# Mutational analysis of a minibinder against a dTTP/UTP pyrophosphatase

An arginine in a loop of the *Paramagnetospirillum magneticum* dTTP/UTP pyrophosphatase offered a binder three kinds of contact: a charged tip for salt bridges, a long side chain for packing, and an accessible backbone for hydrogen bonds. The starting design, a minibinder of 65 residues, used all three.

Target sequence: MAVLVLASASPRRLDLLRQIAIMPGLVDPAHVDETPLKGELPVPHARRLAEAKALAVAGRHPGAFVLAADTVVACGRRILPKAEDEATARQCLELLSGRRHRVVGGICLIAPDGRIGRRTVTTSVTFKRLSHAEMAAYAASGEWDGKAGGYAIQGLAARYVRDIQGSYSNIVGLSLFETAQLLDGFGFAP

Starting binder sequence: SEEEERARMRELYEALKIYLGEELPAVKAAYQEEKAAGDVPDFMQWLYDNVGDDPDFDPAAVLAR

Predicted starting complex, target first:
């Protein structure tokens, strides 16, 4: 009975796994350099980080399943930052307003025997055009804090989301369909 | 319609190639790398997915040139 280690500090990812009755036996956040490589596109970036996080954590948990993920918000080739202040959150909203963007989730699962499973999940999200007042109100809410692309779908920003094509859980932080497929395929038994 | 949507996609594809210009070979190399590593759509769809929403991309302006 091999333990599942979640290589993420994200409470949203833990809550997501709980939704499908998967309880990691351990949460051990990865600490890797998340700076995009020169010219790196959003999908390769998310894929690379998810794997780097899984490998880093797997090295200290022999015999475990290790699940890692990375979430990128992108407009075309531009990777939007994780908002750490109100000004950055406002810049993200201005960019996202009235346009389609992608949420790219990288997922990496390492099995006890060293097999590595990788998935990249892309979800298209369309925002309505936001008024100045709407941007100001969202910035004042603080819900953007620590969020890639400066917003959280599980909150006030939900009212600005006009359309989603793909996985909702991927927008939250982890595609539950792809994660379950990897776990089942590698023989993980909760 | 499906036929109208395919025509629009092809128009965007041609505009994206013009928009990228000298960057196109590097972007195509990135596509080839992703294709070798896994299951990805064809280059037209892939280009739309990865570049189509670039903030500075204006297909009407590009095609008018």
């Amino acid at each position: 009975m091999a333990v599942l280690v979640l290589a993420s500090a994200s409470p949203r990812r833990l809550d997501l796994l709980r939704q499908i009755a998967i309880m990691p036996g351990l949460v051990d956040p990865a600490h890797v350099d998340e700076t995009p490589l020169k010219g790196e596109l959003p999908v390769p970036h998310a894929r690379r980080l998810a794997e780097a996080k899984a490998l880093a954590v797997a090295g200290r948990h022999p015999g475990a399943f290790v699940l890692a993920a990375d979430t990128v918000v992108a407009c075309g080739r531009r990777i939007l930052p994780k908002a750490e202040d109100e000004a950055t959150a406002r810049q993200c909203l201005e960019l996202l307003s009235g346009r389609r963007h992608r949420v790219v989730g990288g997922i990496c699962l390492i099995a006890p025997d060293g097999r590595i499973g990788r998935r990249t999940v892309t979800t298209s999200v369309t925002f309505k055009r936001l008024s100045h007042a709407e941007m100001a109100a969202y910035a004042a809410s603080g819900e953007w804090d620590g969020k890639a692309g400066g917003y959280a779908i599980q909150g006030l920003a939900a009212r600005y989301v006009r359309d989603i094509q793909g996985s909702y859980s991927n927008i939250v932080g982890l595609s539950l369909f792809e994660t379950a497929q990897l776990l089942d395929g590698f023989g993980f038994a909760p | 319609s499906e036929e109208e949507e395919r025509a629009r996609m092809r128009e965007l594809y041609e505009a994206l190639k013009i928009y990228l210009g000298e960057e196109l070979p590097a972007v195509k190399a990135a596509y080839q790398e992703e294709k070798a590593a896994g299951d990805v759509p064809d280059f037209m769809q892939w280009l739309y997915d990865n570049v189509g929403d670039d903030p500075d991309f204006d297909p009407a302006a590009v095609l008018a040139r």

This arginine, target R77, met binder E23 from helix 2, N50 and V51 from helix 3, and D54 from the following loop. Each trial mutated the best design so far, termed the template. All structures and effects on binding were computed rather than measured, and are at most plausible estimates.

## Trial 1: N50E

Swapped into the template, N50E was predicted to impair binding severely. Binder N50 had shared a backbone-to-backbone hydrogen bond with target R77, whereas the variant could not be placed reliably on the target. Glutamate has the same backbone groups, so that bond alone did not explain the loss.

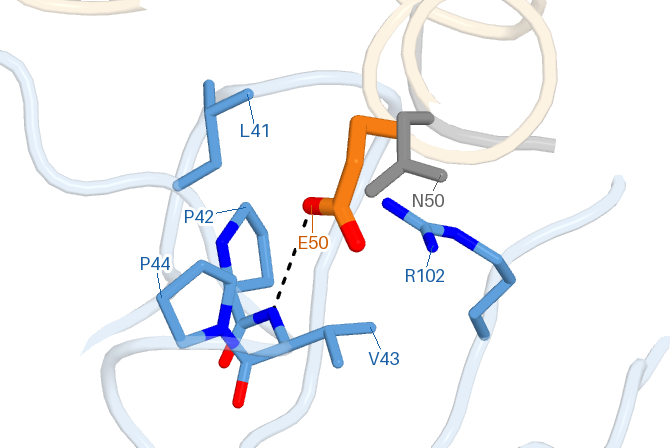
N50E near target V43 and R102, with the old side chain in gray, the new one in orange and target residues in blue. Only one of the repeated predictions is pictured each time, with dashes for its possible hydrogen bonds; only those that persist from model to model count as bonds in the text.

## Trial 2: V51L

For variant V51L, predicted affinity fell far below that of the template. Binder V51 had rested against target R77, and with leucine no dependable binding mode emerged. The longer side chain may have fitted poorly among the neighbours it had in this template.

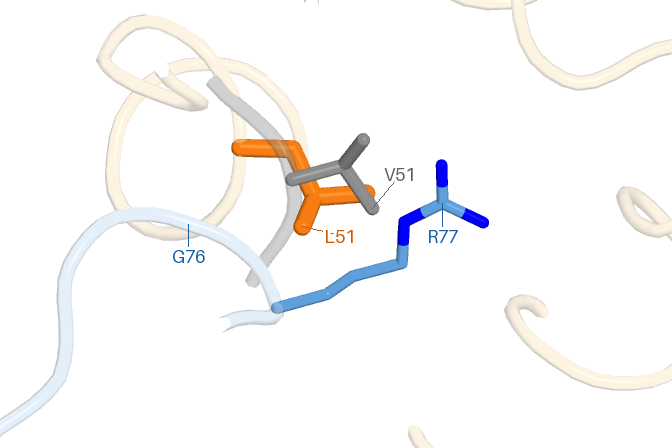
V51L beside target G76 and R77.

## Trial 3: N50W

N50W yielded a binder expected to grip the target much less firmly. Its position became uncertain, leaving no clear counterpart to the backbone bond with target R77. The bulky indole was possibly hard to accommodate where the two chains approached so closely.

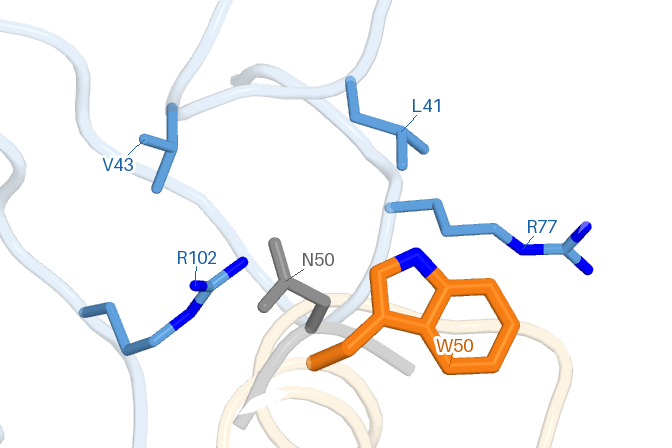
N50W laid onto the template's pose, with target L41, V43, R77 and R102.

## Trial 4: N50K

Introducing N50K sharply weakened modelled binding. The backbone contact with target R77 again gave way to an unresolved arrangement. Lysine may have been repelled by the target's arginines, but acidic, aromatic and basic replacements had now all fared badly, suggesting a preference for the compact, neutral asparagine.

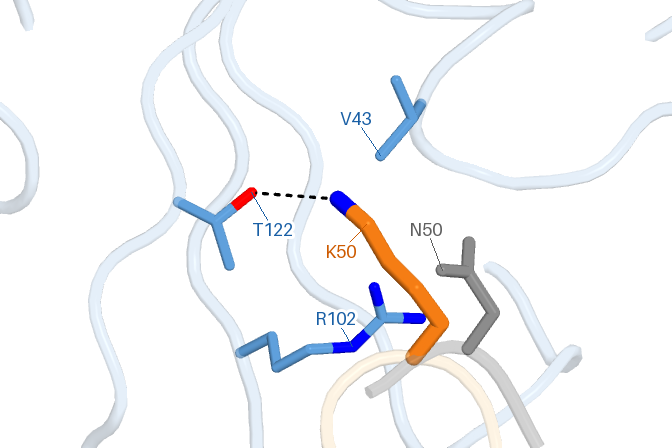
N50K with target V43, R102 and T122.

## Trial 5: A37F, N50E and V51L

With A37F, N50E and V51L together, computed affinity decreased, and the starting design remained the template. In binder helix 2, A37 had lacked a steady partner, whereas F37 lay against target R47. Binder E50 exchanged the backbone bond to R77 for a backbone hydrogen bond and a salt bridge to target R102, while L51 still touched R77.

Elsewhere, binder E34 and D56 gained salt bridges to target R47 and R78, respectively, but D53 lost its packing against C75 and D54 its packing against R77. Two mutations that had each left the complex undefined were thus compatible with a defined one in this combination.

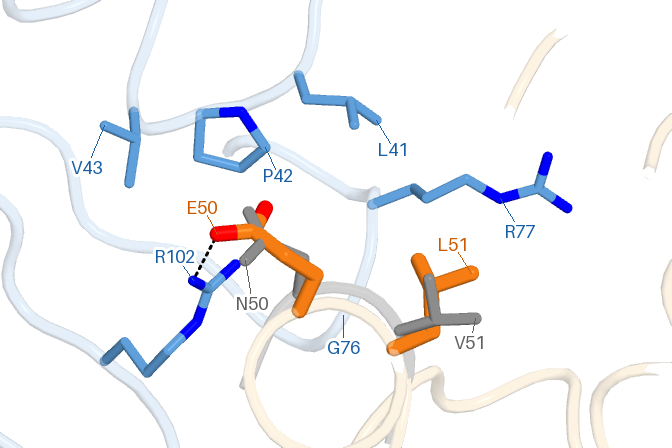
N50E and V51L among target residues including G76, R77 and R102.

## Trial 6: Y48R

Y48R gave a binder predicted to hold the target about as firmly as the template, and it was not retained. In helix 3, binder Y48 had leaned on target R100. Arginine put a like charge near that residue, and binder D53 ceased packing against C75 and R100. These apparently unfavorable changes did not account for the neutral outcome, which suggested that the aromatic ring was dispensable.

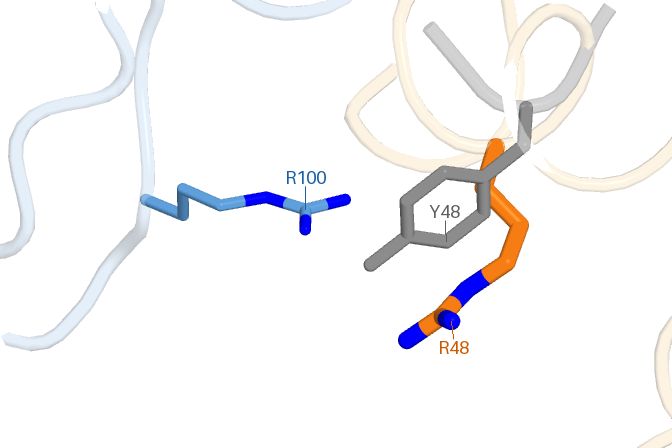
Y48R beside target R100.

## Trial 7: A37E, N50Y and D54R

Placed in the template, A37E, N50Y and D54R greatly impaired predicted binding. Binder A37 had made no stable contact, but N50 had bonded to the backbone of target R77, and D54 had engaged R77 through packing, a salt bridge and a hydrogen bond to its backbone. No trustworthy complex was obtained. Charge reversal beside R77 was a plausible cause, although its effect could not be separated from the others.

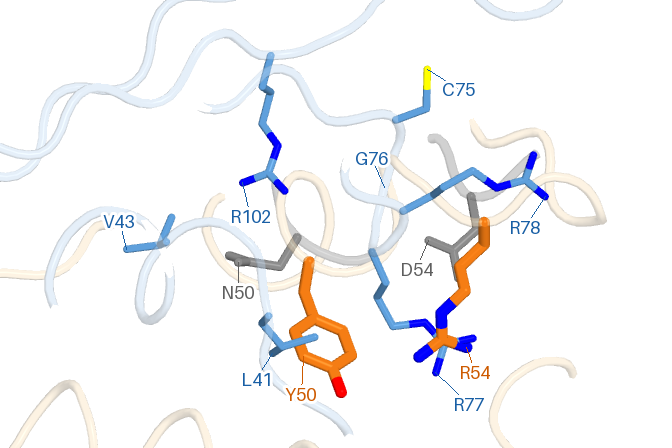
D54R and N50Y superimposed on the template's pose, near target R77, R78 and R102.

## Trial 8: A37F

For variant A37F, predicted affinity increased, and this design became the template. Where alanine had made no lasting contact, binder F37 packed against target R47 and R118, although binder D53 lost its contact with C75. An aromatic face can lie favorably against arginine, so the ring probably gave helix 2 an additional foothold.

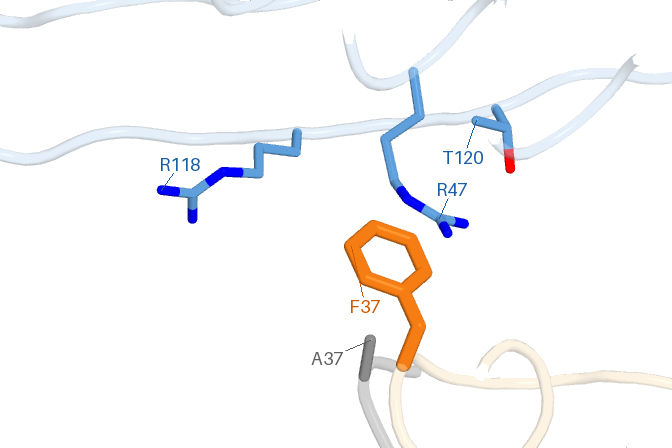
A37F with target R47, R118 and T120.

## Trial 9: E34V, W46L and D49W

E34V, W46L and D49W produced a binder expected to grip far less firmly than the new template. Binder E34 had lain against target V43 and P44, W46 against L41, and D49 had formed a backbone hydrogen bond with R102. The variant had no well-defined placement. Smaller side chains at 34 and 46 may have removed useful packing, and tryptophan at 49 may have crowded the interface.

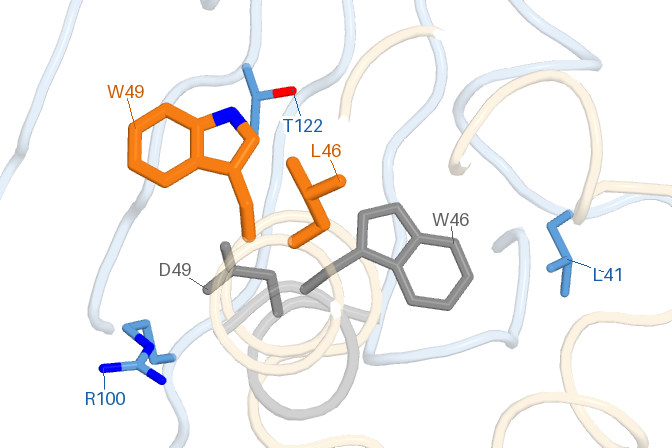
D49W and W46L with target L41, R100 and T122.

## Trial 10: F37K, D53I and P55E

Swapping in F37K, D53I and P55E caused a large loss of modelled binding. In the template, binder F37 had contacted target R47 and R118, D53 had formed a salt bridge with R100, and P55 had nestled against C75, R78 and L95. The new contacts could not be established. The mutations removed an aromatic ring, an acid and a rigid nonpolar loop residue from these sites, and any of those losses could have mattered.

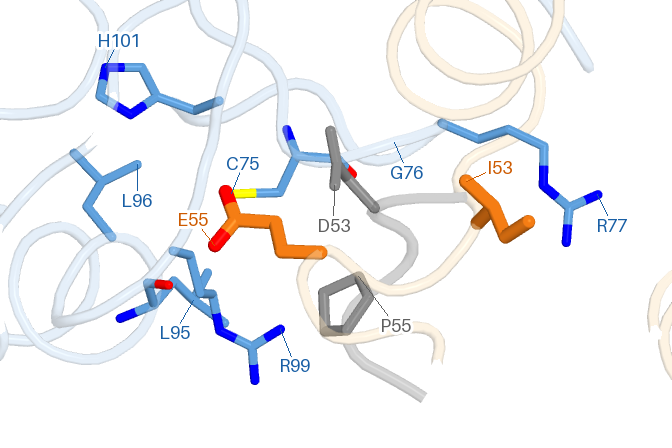
D53I and P55E laid onto the template's pose, near target C75, L95 and R99.

## Trial 11: L20Y, E23D and D54W

In the variant carrying L20Y, E23D and D54W, computed affinity dropped steeply. All three binder positions had bordered target R77: L20 grazed it from helix 1, while E23 and D54 formed salt bridges with it. Shortening one acid and removing the other may have undone this pairing, but there was no reliable arrangement in which to check.

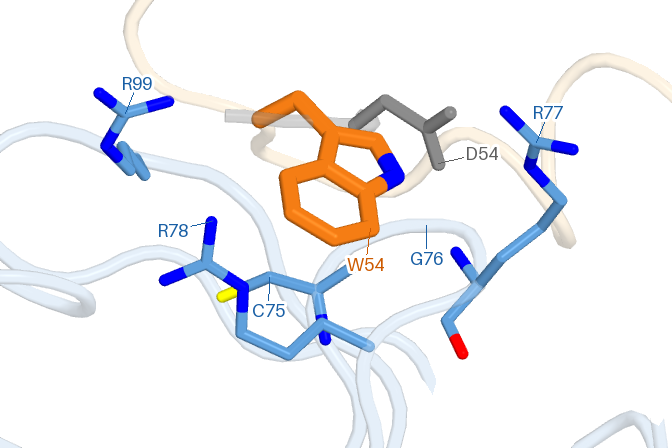
D54W overlaid on the template's pose, near target G76, R77 and R78.

## Trial 12: E23Q

E23Q yielded a binder predicted to hold the target much more weakly. Binder E23 had formed a salt bridge with target R77, and the variant could not be positioned with confidence. Because glutamine preserves the approximate size of glutamate while removing its charge, this trial pointed to the charge itself as important.

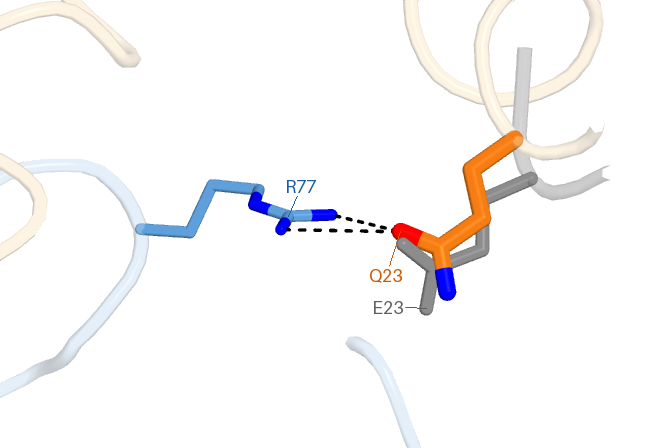
E23Q beside target R77.

## Trial 13: Y48L, V51L and D54E

Introduced together, Y48L, V51L and D54E boosted predicted binding, and all three joined F37 in the template. Binder L48 only brushed target R100, where tyrosine had packed, and L51 maintained valine's contact with R77. E54 preserved all three of aspartate's interactions with R77 and also reached target G76.

The surrounding contacts shifted as well. Binder N50 gave up its backbone bond with R77 and instead packed against target R102, forming a backbone hydrogen bond there as D49 lost its own. Binder E34 left target V43 and gained a salt bridge to R47. This rearrangement may explain why V51L, damaging alone in the starting design, was accommodated here. No single mutation could be credited with the gain.

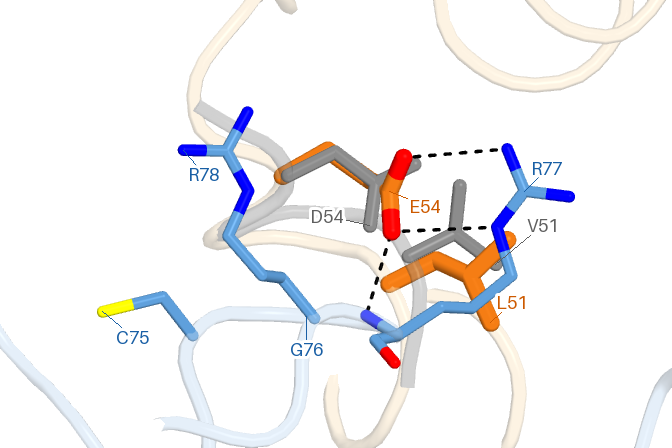
D54E and V51L against target C75, G76, R77 and R78.

## Trial 14: F37D, L51Q and P55Y

With F37D, L51Q and P55Y, expected affinity was far lower than the template's. Binder F37 had packed against target R47, L51 against R77, and P55 against C75, R78 and L95. No convincing complex remained. Polar replacements at 37 and 51 may have sacrificed packing, while exchanging proline for tyrosine may have reshaped the loop.

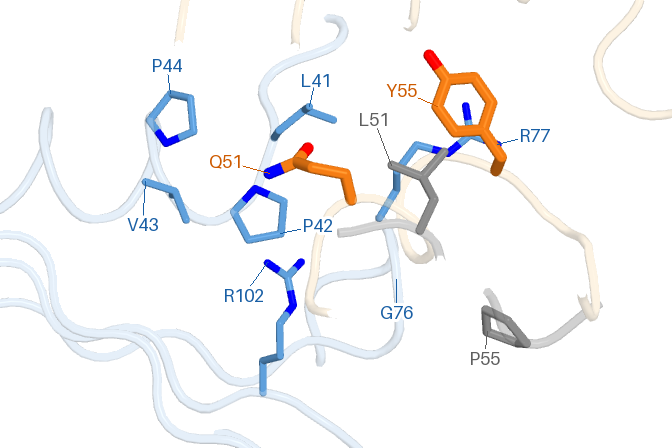
P55Y and L51Q laid onto the template's pose, with target residues including L41, G76 and R77.

## Trial 15: Y19E

Y19E gave a binder modelled to grip the target far less firmly. In helix 1, binder Y19 had only skimmed target R77, and glutamate found no consistent partner. So small a change in contact did not explain the large loss, though tyrosine may have supported the binder's own fold.

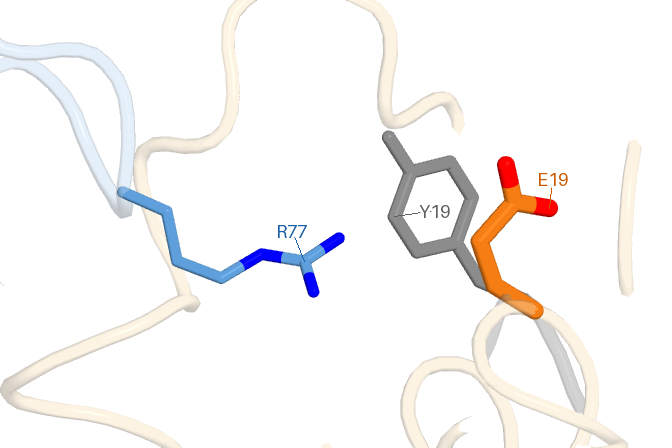
Y19E near target R77.

## The final design and the target's preferences

The best design came from trial 13 and carried A37F, Y48L, V51L and D54E. It was predicted to bind far better than the starting design, with a confidently modelled interface.

Final binder sequence: SEEEERARMRELYEALKIYLGEELPAVKAAYQEEKAFGDVPDFMQWLLDNLGDEPDFDPAAVLAR

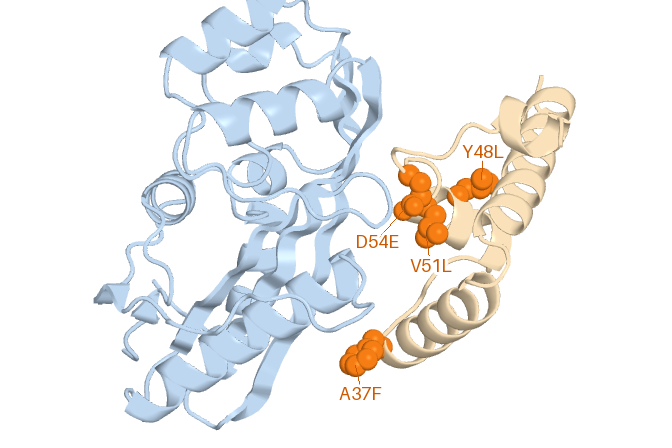
The final complex, with the target in pale blue, the binder in pale orange and the side chains changed from the start as orange spheres.

The predictions favored a binder that met this arginine-rich surface with both acids and nonpolar packing. Around target R77, they favored acids at binder positions 23 and 54 and an aliphatic residue at 51, with leucine suiting only some backgrounds. An aromatic ring at 37, against target R47, was the one gain traced to a single mutation. Asparagine was preferred at 50, where it finally engaged target R102, while position 48 tolerated change. Binder E34 against P44 and R47, W46 against L41, D53 against R100, and P55 against C75, R78 and L95 completed the interface, although these four were mutated only in combinations.

The predictions disfavored neutralizing E23, replacing N50, and combinations that put a basic or bulky residue at 54 or removed F37 and P55. Negative charge was not favored everywhere, as N50E and Y19E showed: even against so many arginines, its value depended on its position.